# Side-chain substitutions in a nanobody directed at an Austropuccinia psidii gag domain

The surface covered by the nanobody is formed from helices and adjoining loops, with acidic side chains set around a hydrophobic patch. It belongs to a retrotransposon gag domain-containing protein from Austropuccinia psidii MF-1, of which the sequence here may be a single domain.

Target sequence: MGQALLKEVPKPKEWPDFSGEGEYDHMEFIRGIEIIKDDFELPERLVTARFNTFFSRLAHRWYIKLRQAHGHQSWTWWKKQIINKWENDA

Starting nanobody (VHH): QVQLQESGGGTVQPGGSLKLSCSAAPEIASSIKTVGWFRQAPGQEREFVAGILPRLGTTYYADSVKGRFTISRDNAMNAVYLQMNSVKAEDTAVYYCAAVPKYGVYSRASEYDYWGQGTQVTVSS

Structure prediction before any mutation:
């Protein structure tokens, strides 16, 4: 039954957001994105296309800089970047 | 105005069982995407217990309750349940139902928008 149910992409406001400031847990954010990707059977391109809606404040400025420097990258690449950036700051 | 309401709390002996219920007010029921159970013992911060996506049925558990507690749903009744089995003294706490109109959020209390008033669970011999 899962193969027929989950074609609808969650609306932007239904995704988690991440600011990199205040109380945050970047691993919980990553897990949340992966759960949505798996449960809705989303291709990676739809996940990465949502990044502007996921990131705010400090994290958004960080995302823009990396996007400019490295261009399009996979979700796996972005997970590594998020972990590296926030694990040392946590 | 009550948006989420817990029920089923009480006193139970170690090793016993208890079932908690959480229902959402009609005004918010259709918007809720994630439901979680949290608990708070005296002198401690609220901690995550279990979560569920009612639409999809996906469930999550804190390591401390995995294998003993089961979260489930009844979408016809707009209700979520927490079956607590093999309870221990350390399970004594006020249990809170929480909900949010977002996916991908389950273990951080600050991510949840709606909260119930709490129901006391006391494990005593």
């Amino acid at each position: 039954m899962g193969q027929a149910l989950l074609k609808e992409v969650p609306k932007p406001k239904e995704w988690p957001d991440f600011s990199g400031e205040g109380e945050y847990d970047h691993m919980e954010f990553i897990r949340g994105i992966e759960i949505i990707k798996d449960d809705f059977e989303l291709p990676e391109r739809l996940v990465t296309a949502r990044f502007n809606t996921f990131f705010s404040r400090l994290a958004h400025r960080w995302y823009i800089k990396l996007r400019q420097a490295h261009g399009h990258q996979s979700w796996t690449w972005w997970k590594k970047q998020i972990i590296n950036k926030w694990e040392n700051d946590a | 105005q009550v948006q989420l309401q817990e029920s089923g709390g009480g006193t139970v002996q170690p090793g016993g069982s208890l079932k908690l219920s959480c229902s959402a007010a009609p005004e918010i029921a259709s918007s809720i995407k994630t439901v979680g159970w949290f608990r708070q013992a005296p002198g401690q911060e609220r901690e995550f217990v279990a979560g569920i996506l009612p639409r999809l049925g996906t469930t999550y558990y804190a390591d401390s309750v995995k294998g003993r507690f089961t979260i489930s749903r009844d979408n016809a009744m707009n209700a979520v349940y927490l079956q607590m089995n093999s309870v221990k003294a350390e399970d004594t706490a006020v249990y809170y139902c929480a909900a949010v109109p977002k996916y991908g959020v389950y273990s951080r209390a600050s991510e949840y928008d709606y909260w119930g008033q709490g129901t006391q669970v006391t494990v005593s011999s």

Numbering runs sequentially along each chain and follows no antibody scheme. Initially, the nanobody's CDR2 lies against target I35, D39 and F40, CDR1 reaches target E14, and CDR3 stretches from the target's hydrophobic patch to its loop at E23 and Y24.

All structures are computed, and every change in binding reflects a model's assessment of the interface, not a measurement. Each round makes substitutions in the baseline, the best nanobody up to that point.

## Round 1: Y103R and Y106W

Checked in silico, Y103R with Y106W looks like a step down in binding. In the baseline, Y103 packs against target P10, E14, I36 and F40 and shares a backbone hydrogen bond with E14, while Y106 rests on target R31. The variant cannot be placed with confidence. Arginine seems ill suited to a largely nonpolar site, but the bulkier tryptophan may also contribute.

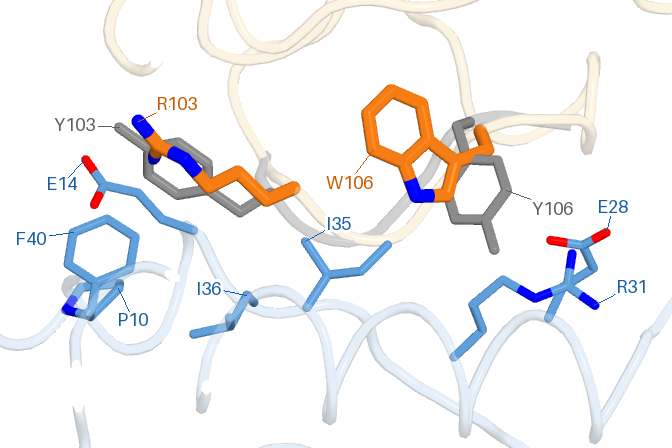
Y103R and Y106W laid onto the earlier pose near target P10, E14, R31, I36 and F40, with old side chains gray, new ones orange and target residues blue. Here and below, any dashes link polar atoms that lie close in one sampled model; a bond that most other predictions lack is treated as absent in the text.

## Round 2: Y60H and Y106Q

Y60H with Y106Q appears to leave predicted binding essentially unchanged. The tyrosines pack on target I35 and R31 respectively, whereas H60 only grazes target R31 and Q106 target E28. The nanobody's S107 gains a backbone hydrogen bond to E28 as its R108 stops packing there. Neither tyrosine seems essential in this baseline, which is kept.

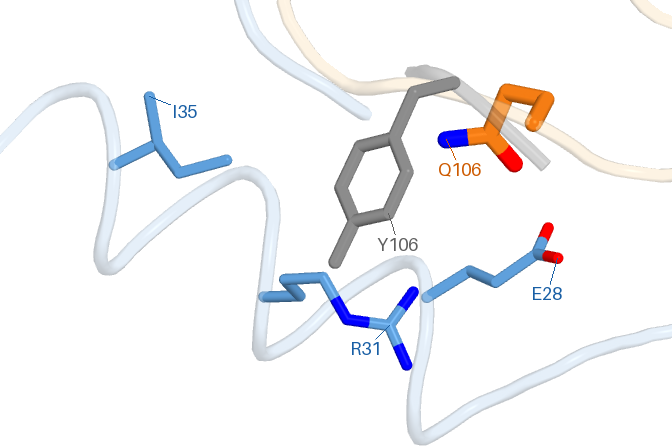
Y106Q beside target E28, R31 and I35.

## Round 3: K33Y and K102Y

The variant assessed next carries K33Y and K102Y, and its predicted binding is weaker than the baseline's. K33 forms a salt bridge with target E14, and K102 packs on E14 while pairing with target D17. No reliable pose emerges with the tyrosines. Removing positive charge opposite these carboxylates is a plausible cause, although the substitutions cannot be separated.

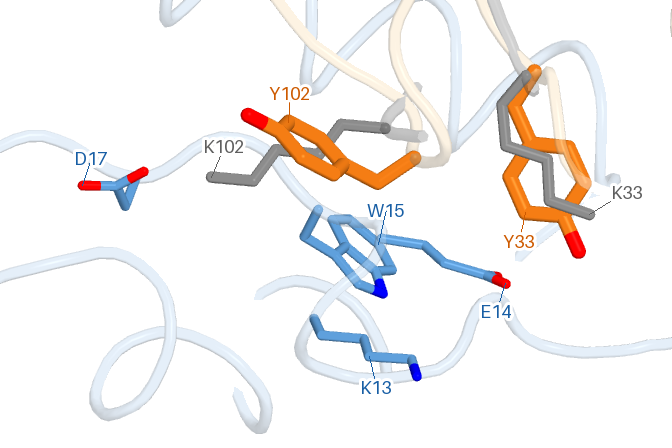
K33Y and K102Y laid onto the earlier pose near target K13, E14, W15 and D17.

## Round 4: Y106T

With Y106T, the nanobody is predicted to bind much as the baseline does. Ring packing on target R31 gives way to a hydrogen bond with target E28. The nanobody's S107 backbone also bonds to E28 and its S110 to target E23, while its R108 loses packing on E28. Polar gains apparently offset the lost packing, and the baseline stands.

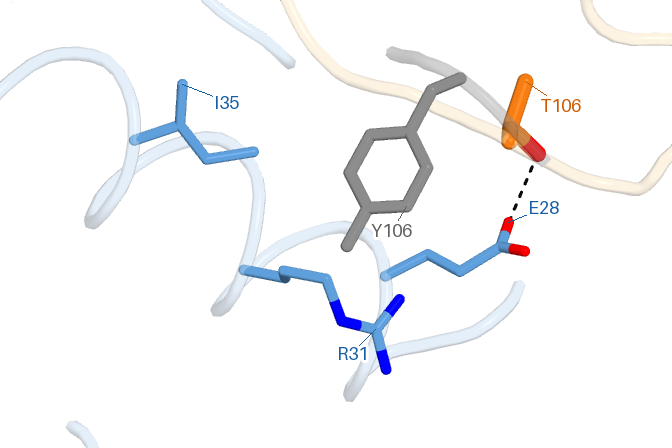
Y106T beside target E28, R31 and I35.

## Round 5: L53E and Y106L

Set against the baseline, the L53E and Y106L variant is a roughly equivalent binder in the model. L53 lies at the margin of target I35 and D39, and glutamate brings a like charge close to D39. L106 gives up target R31 and only brushes target E28, on which the nanobody's R108 no longer packs. New packing by its R55 on target F40, and its V105 on E28 and R31, may compensate. Neither substitution is retained.

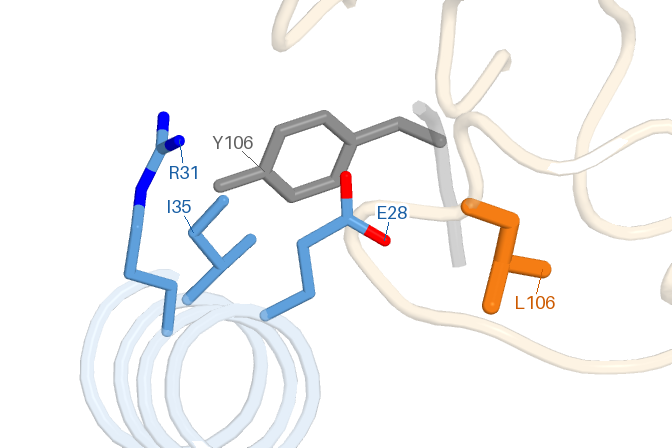
Y106L beside target E28, R31 and I35.

## Round 6: S107G and R108I

Examined computationally, S107G with R108I looks detrimental to binding. S107 hydrogen-bonds to target E28, while R108 bonds to the backbone of target E23 and packs on E23, Y24 and E28. The modelled pose becomes uncertain. Neither new side chain can donate a hydrogen bond, which probably matters on this acidic edge, though either change could be responsible.

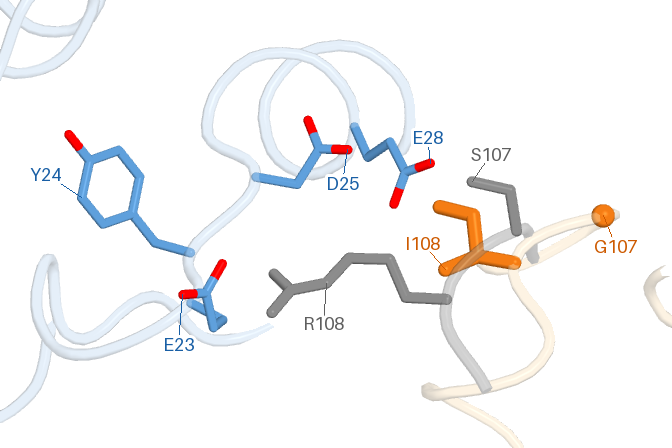
S107G and R108I near target E23, Y24, D25 and E28.

## Round 7: Y103R and G104D

Y103R with G104D appears to impair predicted binding, and the model settles on no dependable pose. Y103 is again removed from the target's hydrophobic patch. G104 lightly touches target P16, E28, G32 and I36, so aspartate would introduce negative charge near E28. Both Y103R variants fare poorly, which implicates the tyrosine without isolating its role.

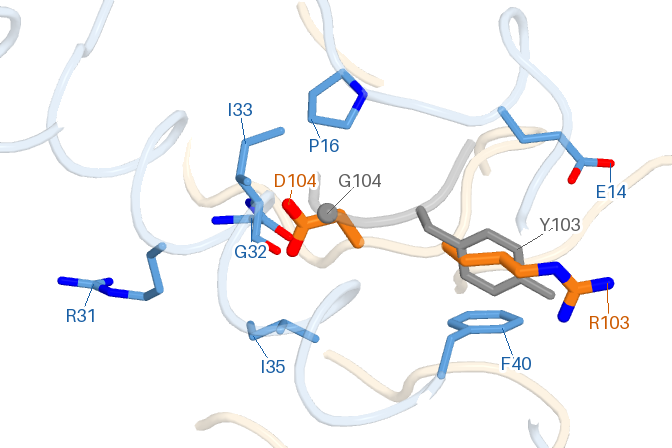
Y103R and G104D laid onto the earlier pose near target E14, P16, G32, I35 and F40.

## Round 8: G104R

Here G104R is assessed alone, and its computed binding falls below the baseline's. The glycine's light contacts give way to an unresolved pose. Positive charge might seem to suit nearby target E28, but the space among target P16, G32 and I36 is probably too confined for arginine.

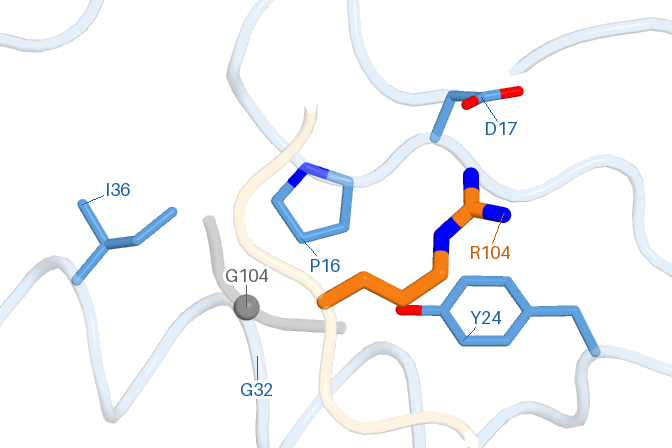
G104R near target P16, D17, Y24, G32 and I36.

## Round 9: P101R and G104T

With P101R and G104T, the nanobody is predicted to bind more tightly, and the variant becomes the baseline. R101, like the proline, only skims target K13 and E14. T104 adds a hydrogen bond to the backbone of target E28, suggesting that a compact side chain fits here. The nanobody's L53, R55 and Y60 gain packing on target I35, F40 and R31 respectively, while its Y106 leaves R31 and its R108 leaves E28. Neither substitution can be credited alone.

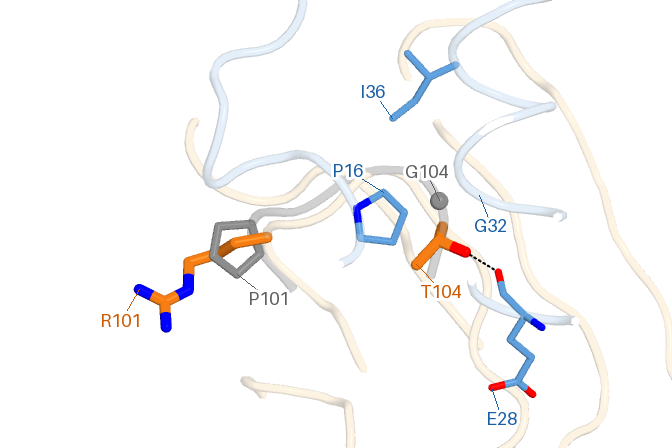
G104T and P101R, shown with target P16, E28, G32 and I36.

## Round 10: R55I

Relative to the new baseline, R55I is a weaker binder in the model. R55 packs on target F40, and with isoleucine the binding geometry is in doubt. Although isoleucine is hydrophobic, it may lack the reach of arginine, and it removes a positive charge facing an acidic surface.

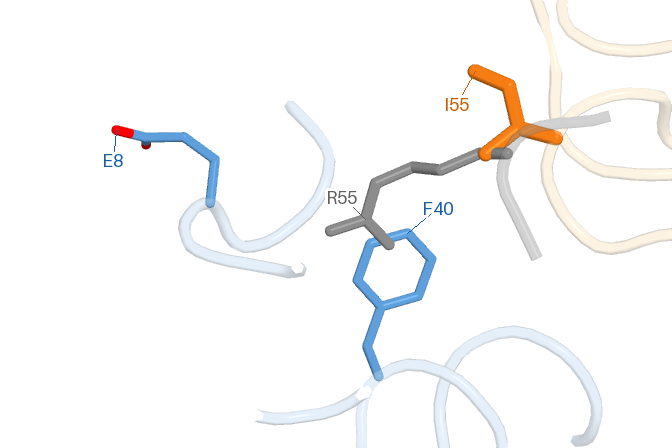
R55I near target E8 and F40.

## Round 11: L53Y

Tested in silico, L53Y looks like a severe setback for binding. Leucine packs on target I35, whereas the tyrosine variant has no trustworthy pose. Since glutamate is tolerated here in round 5, albeit in another background, the bulk of the ring is a likelier explanation than its polarity.

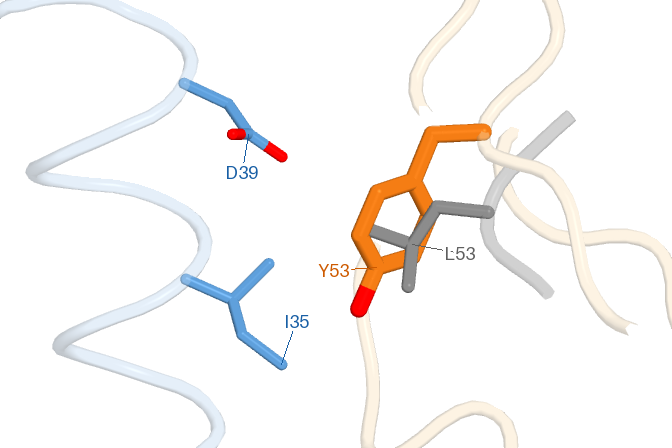
L53Y near target I35 and D39.

## Round 12: E111L

E111L appears to improve predicted binding and is carried forward. The glutamate sits at the edge of target E23, a like charge, whereas leucine packs on target Y24. The nanobody's Y106 also gains packing on Y24, although its K102 loses the salt bridge to target D17. Exchanging possible repulsion for nonpolar contact with a ring plausibly outweighs that loss.

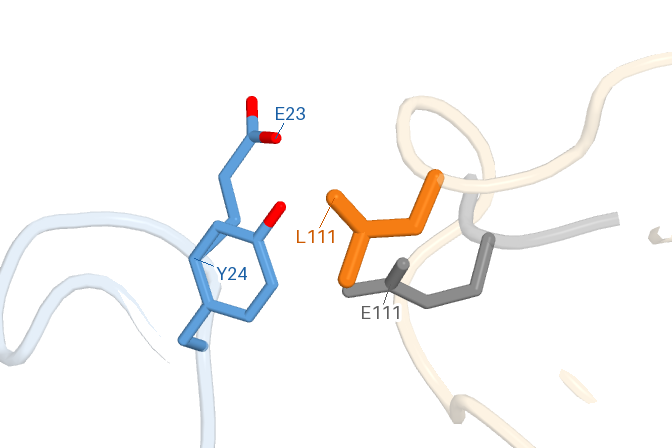
E111L beside target E23 and Y24.

## Round 13: T58Y

The T58Y variant is assessed next, and its predicted binding is far stronger, making it the baseline. T58, initially hydrogen-bonded to target D39, by now makes only glancing contact with target I35. Tyrosine packs on I35, probably because its ring reaches further across that nonpolar side chain. The nanobody's L56 gains packing on target F40, and its V105 on target E28 and R31. These gains come despite the loss of its L53 contact with I35, its Y60 contact with R31 and its T104 hydrogen bond.

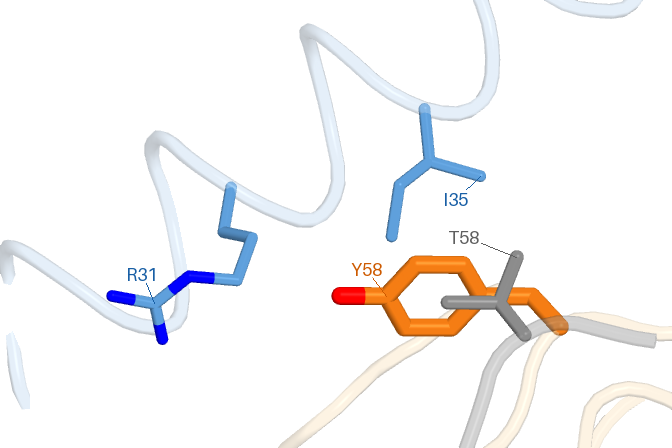
T58Y beside target R31 and I35.

## Round 14: G57S and T104Y

With G57S and T104Y, the nanobody is expected to bind more loosely. Position 57 makes no persistent target contact with either residue. Y104 keeps the threonine's packing on target P16 and adds a hydrogen bond to target D17, so the contacts do not explain the decline. Crowding at 104, or lost glycine flexibility at 57, could contribute.

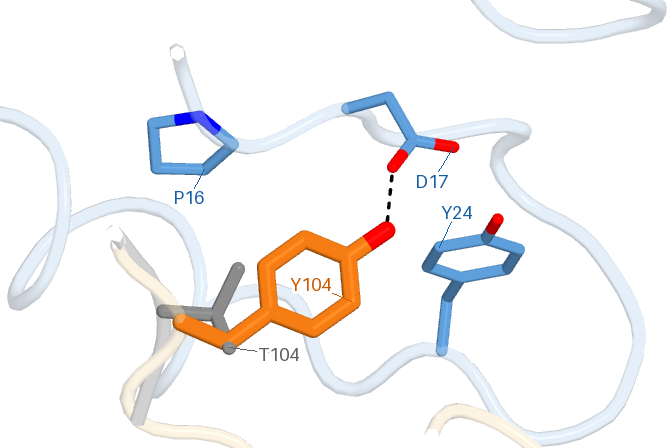
T104Y beside target P16, D17 and Y24.

## Round 15: V105W

Compared with the baseline, V105W is a much weaker binder in the model. Valine packs on target E28 and R31, whereas tryptophan lies on R31 and I35. The nanobody's L53 regains target I35 and its Y58 packs on and hydrogen-bonds to target D39, but its Y106 loses a hydrogen bond to the backbone of target D17. The large indole may displace CDR3 at a cost that the new contacts cannot repay.

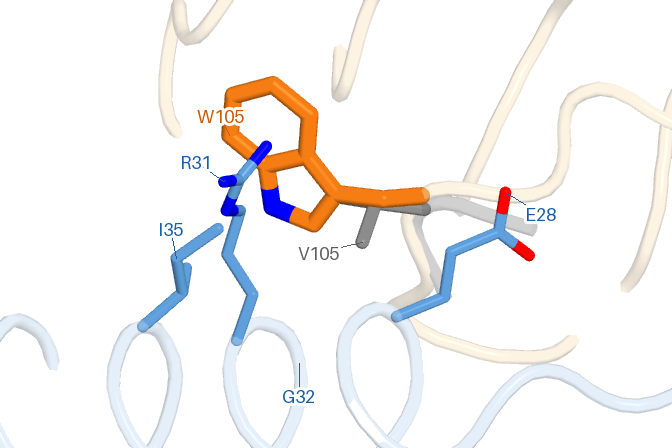
V105W beside target E28, R31, G32 and I35.

## Round 16: L111I

Checked computationally, L111I looks like a loss for binding. Both isomers pack on target Y24, but the nanobody's T104 loses its packing on target P16 and its S110 a hydrogen bond to target E23. Branching nearer the backbone may shift the loop, suggesting that shape matters here as well as hydrophobicity.

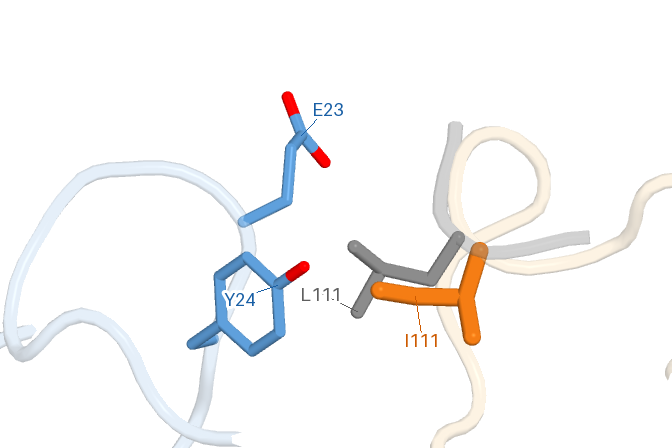
L111I beside target E23 and Y24.

## The final design and the preferences of the target

The best design is that of round 13, carrying T58Y, P101R, G104T and E111L. It is predicted to bind far better than the starting nanobody, with a confidently modelled interface.

Final nanobody: QVQLQESGGGTVQPGGSLKLSCSAAPEIASSIKTVGWFRQAPGQEREFVAGILPRLGYTYYADSVKGRFTISRDNAMNAVYLQMNSVKAEDTAVYYCAAVRKYTVYSRASLYDYWGQGTQVTVSS

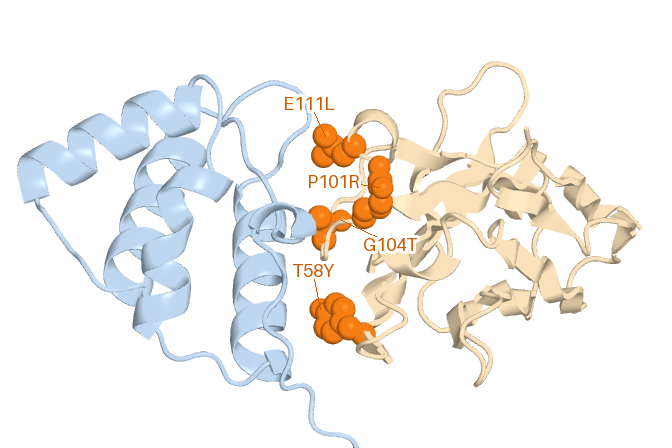
The final complex, with the target pale blue, the nanobody pale orange and side chains that differ from the start as orange spheres.

The predictions favor aromatic and aliphatic cover for the target's nonpolar residues. The nanobody's Y103 lies on target P10, I36 and F40, its Y58 on I35, its L56 on D39 and F40, and its L111 on Y24. The clearest single gains come from tyrosine at 58 and leucine at 111.

Along the target's acidic rim, they favor positive charges and hydrogen-bond donors. The nanobody's K33 pairs with target E14 and its R55 with E8, while its K102 bonds to the backbone of K13 and W15. Its S107 bonds to target E28, and its S110 and R108 meet E23. Much of this evidence comes from paired substitutions, so individual contributions remain uncertain.

Where CDR3 lies close to the target, the predictions favor compact side chains, threonine at 104 and valine at 105. Nanobody position 106 tolerates several residues early on, but its tyrosine ends up against target Y24, E28 and F29 and may no longer be so replaceable. The changes to avoid are bulky residues at 53, 104 and 105, isoleucine at 55 or 111, a return to glutamate at 111, and probably the loss of Y103 or of the donors facing the target's carboxylates.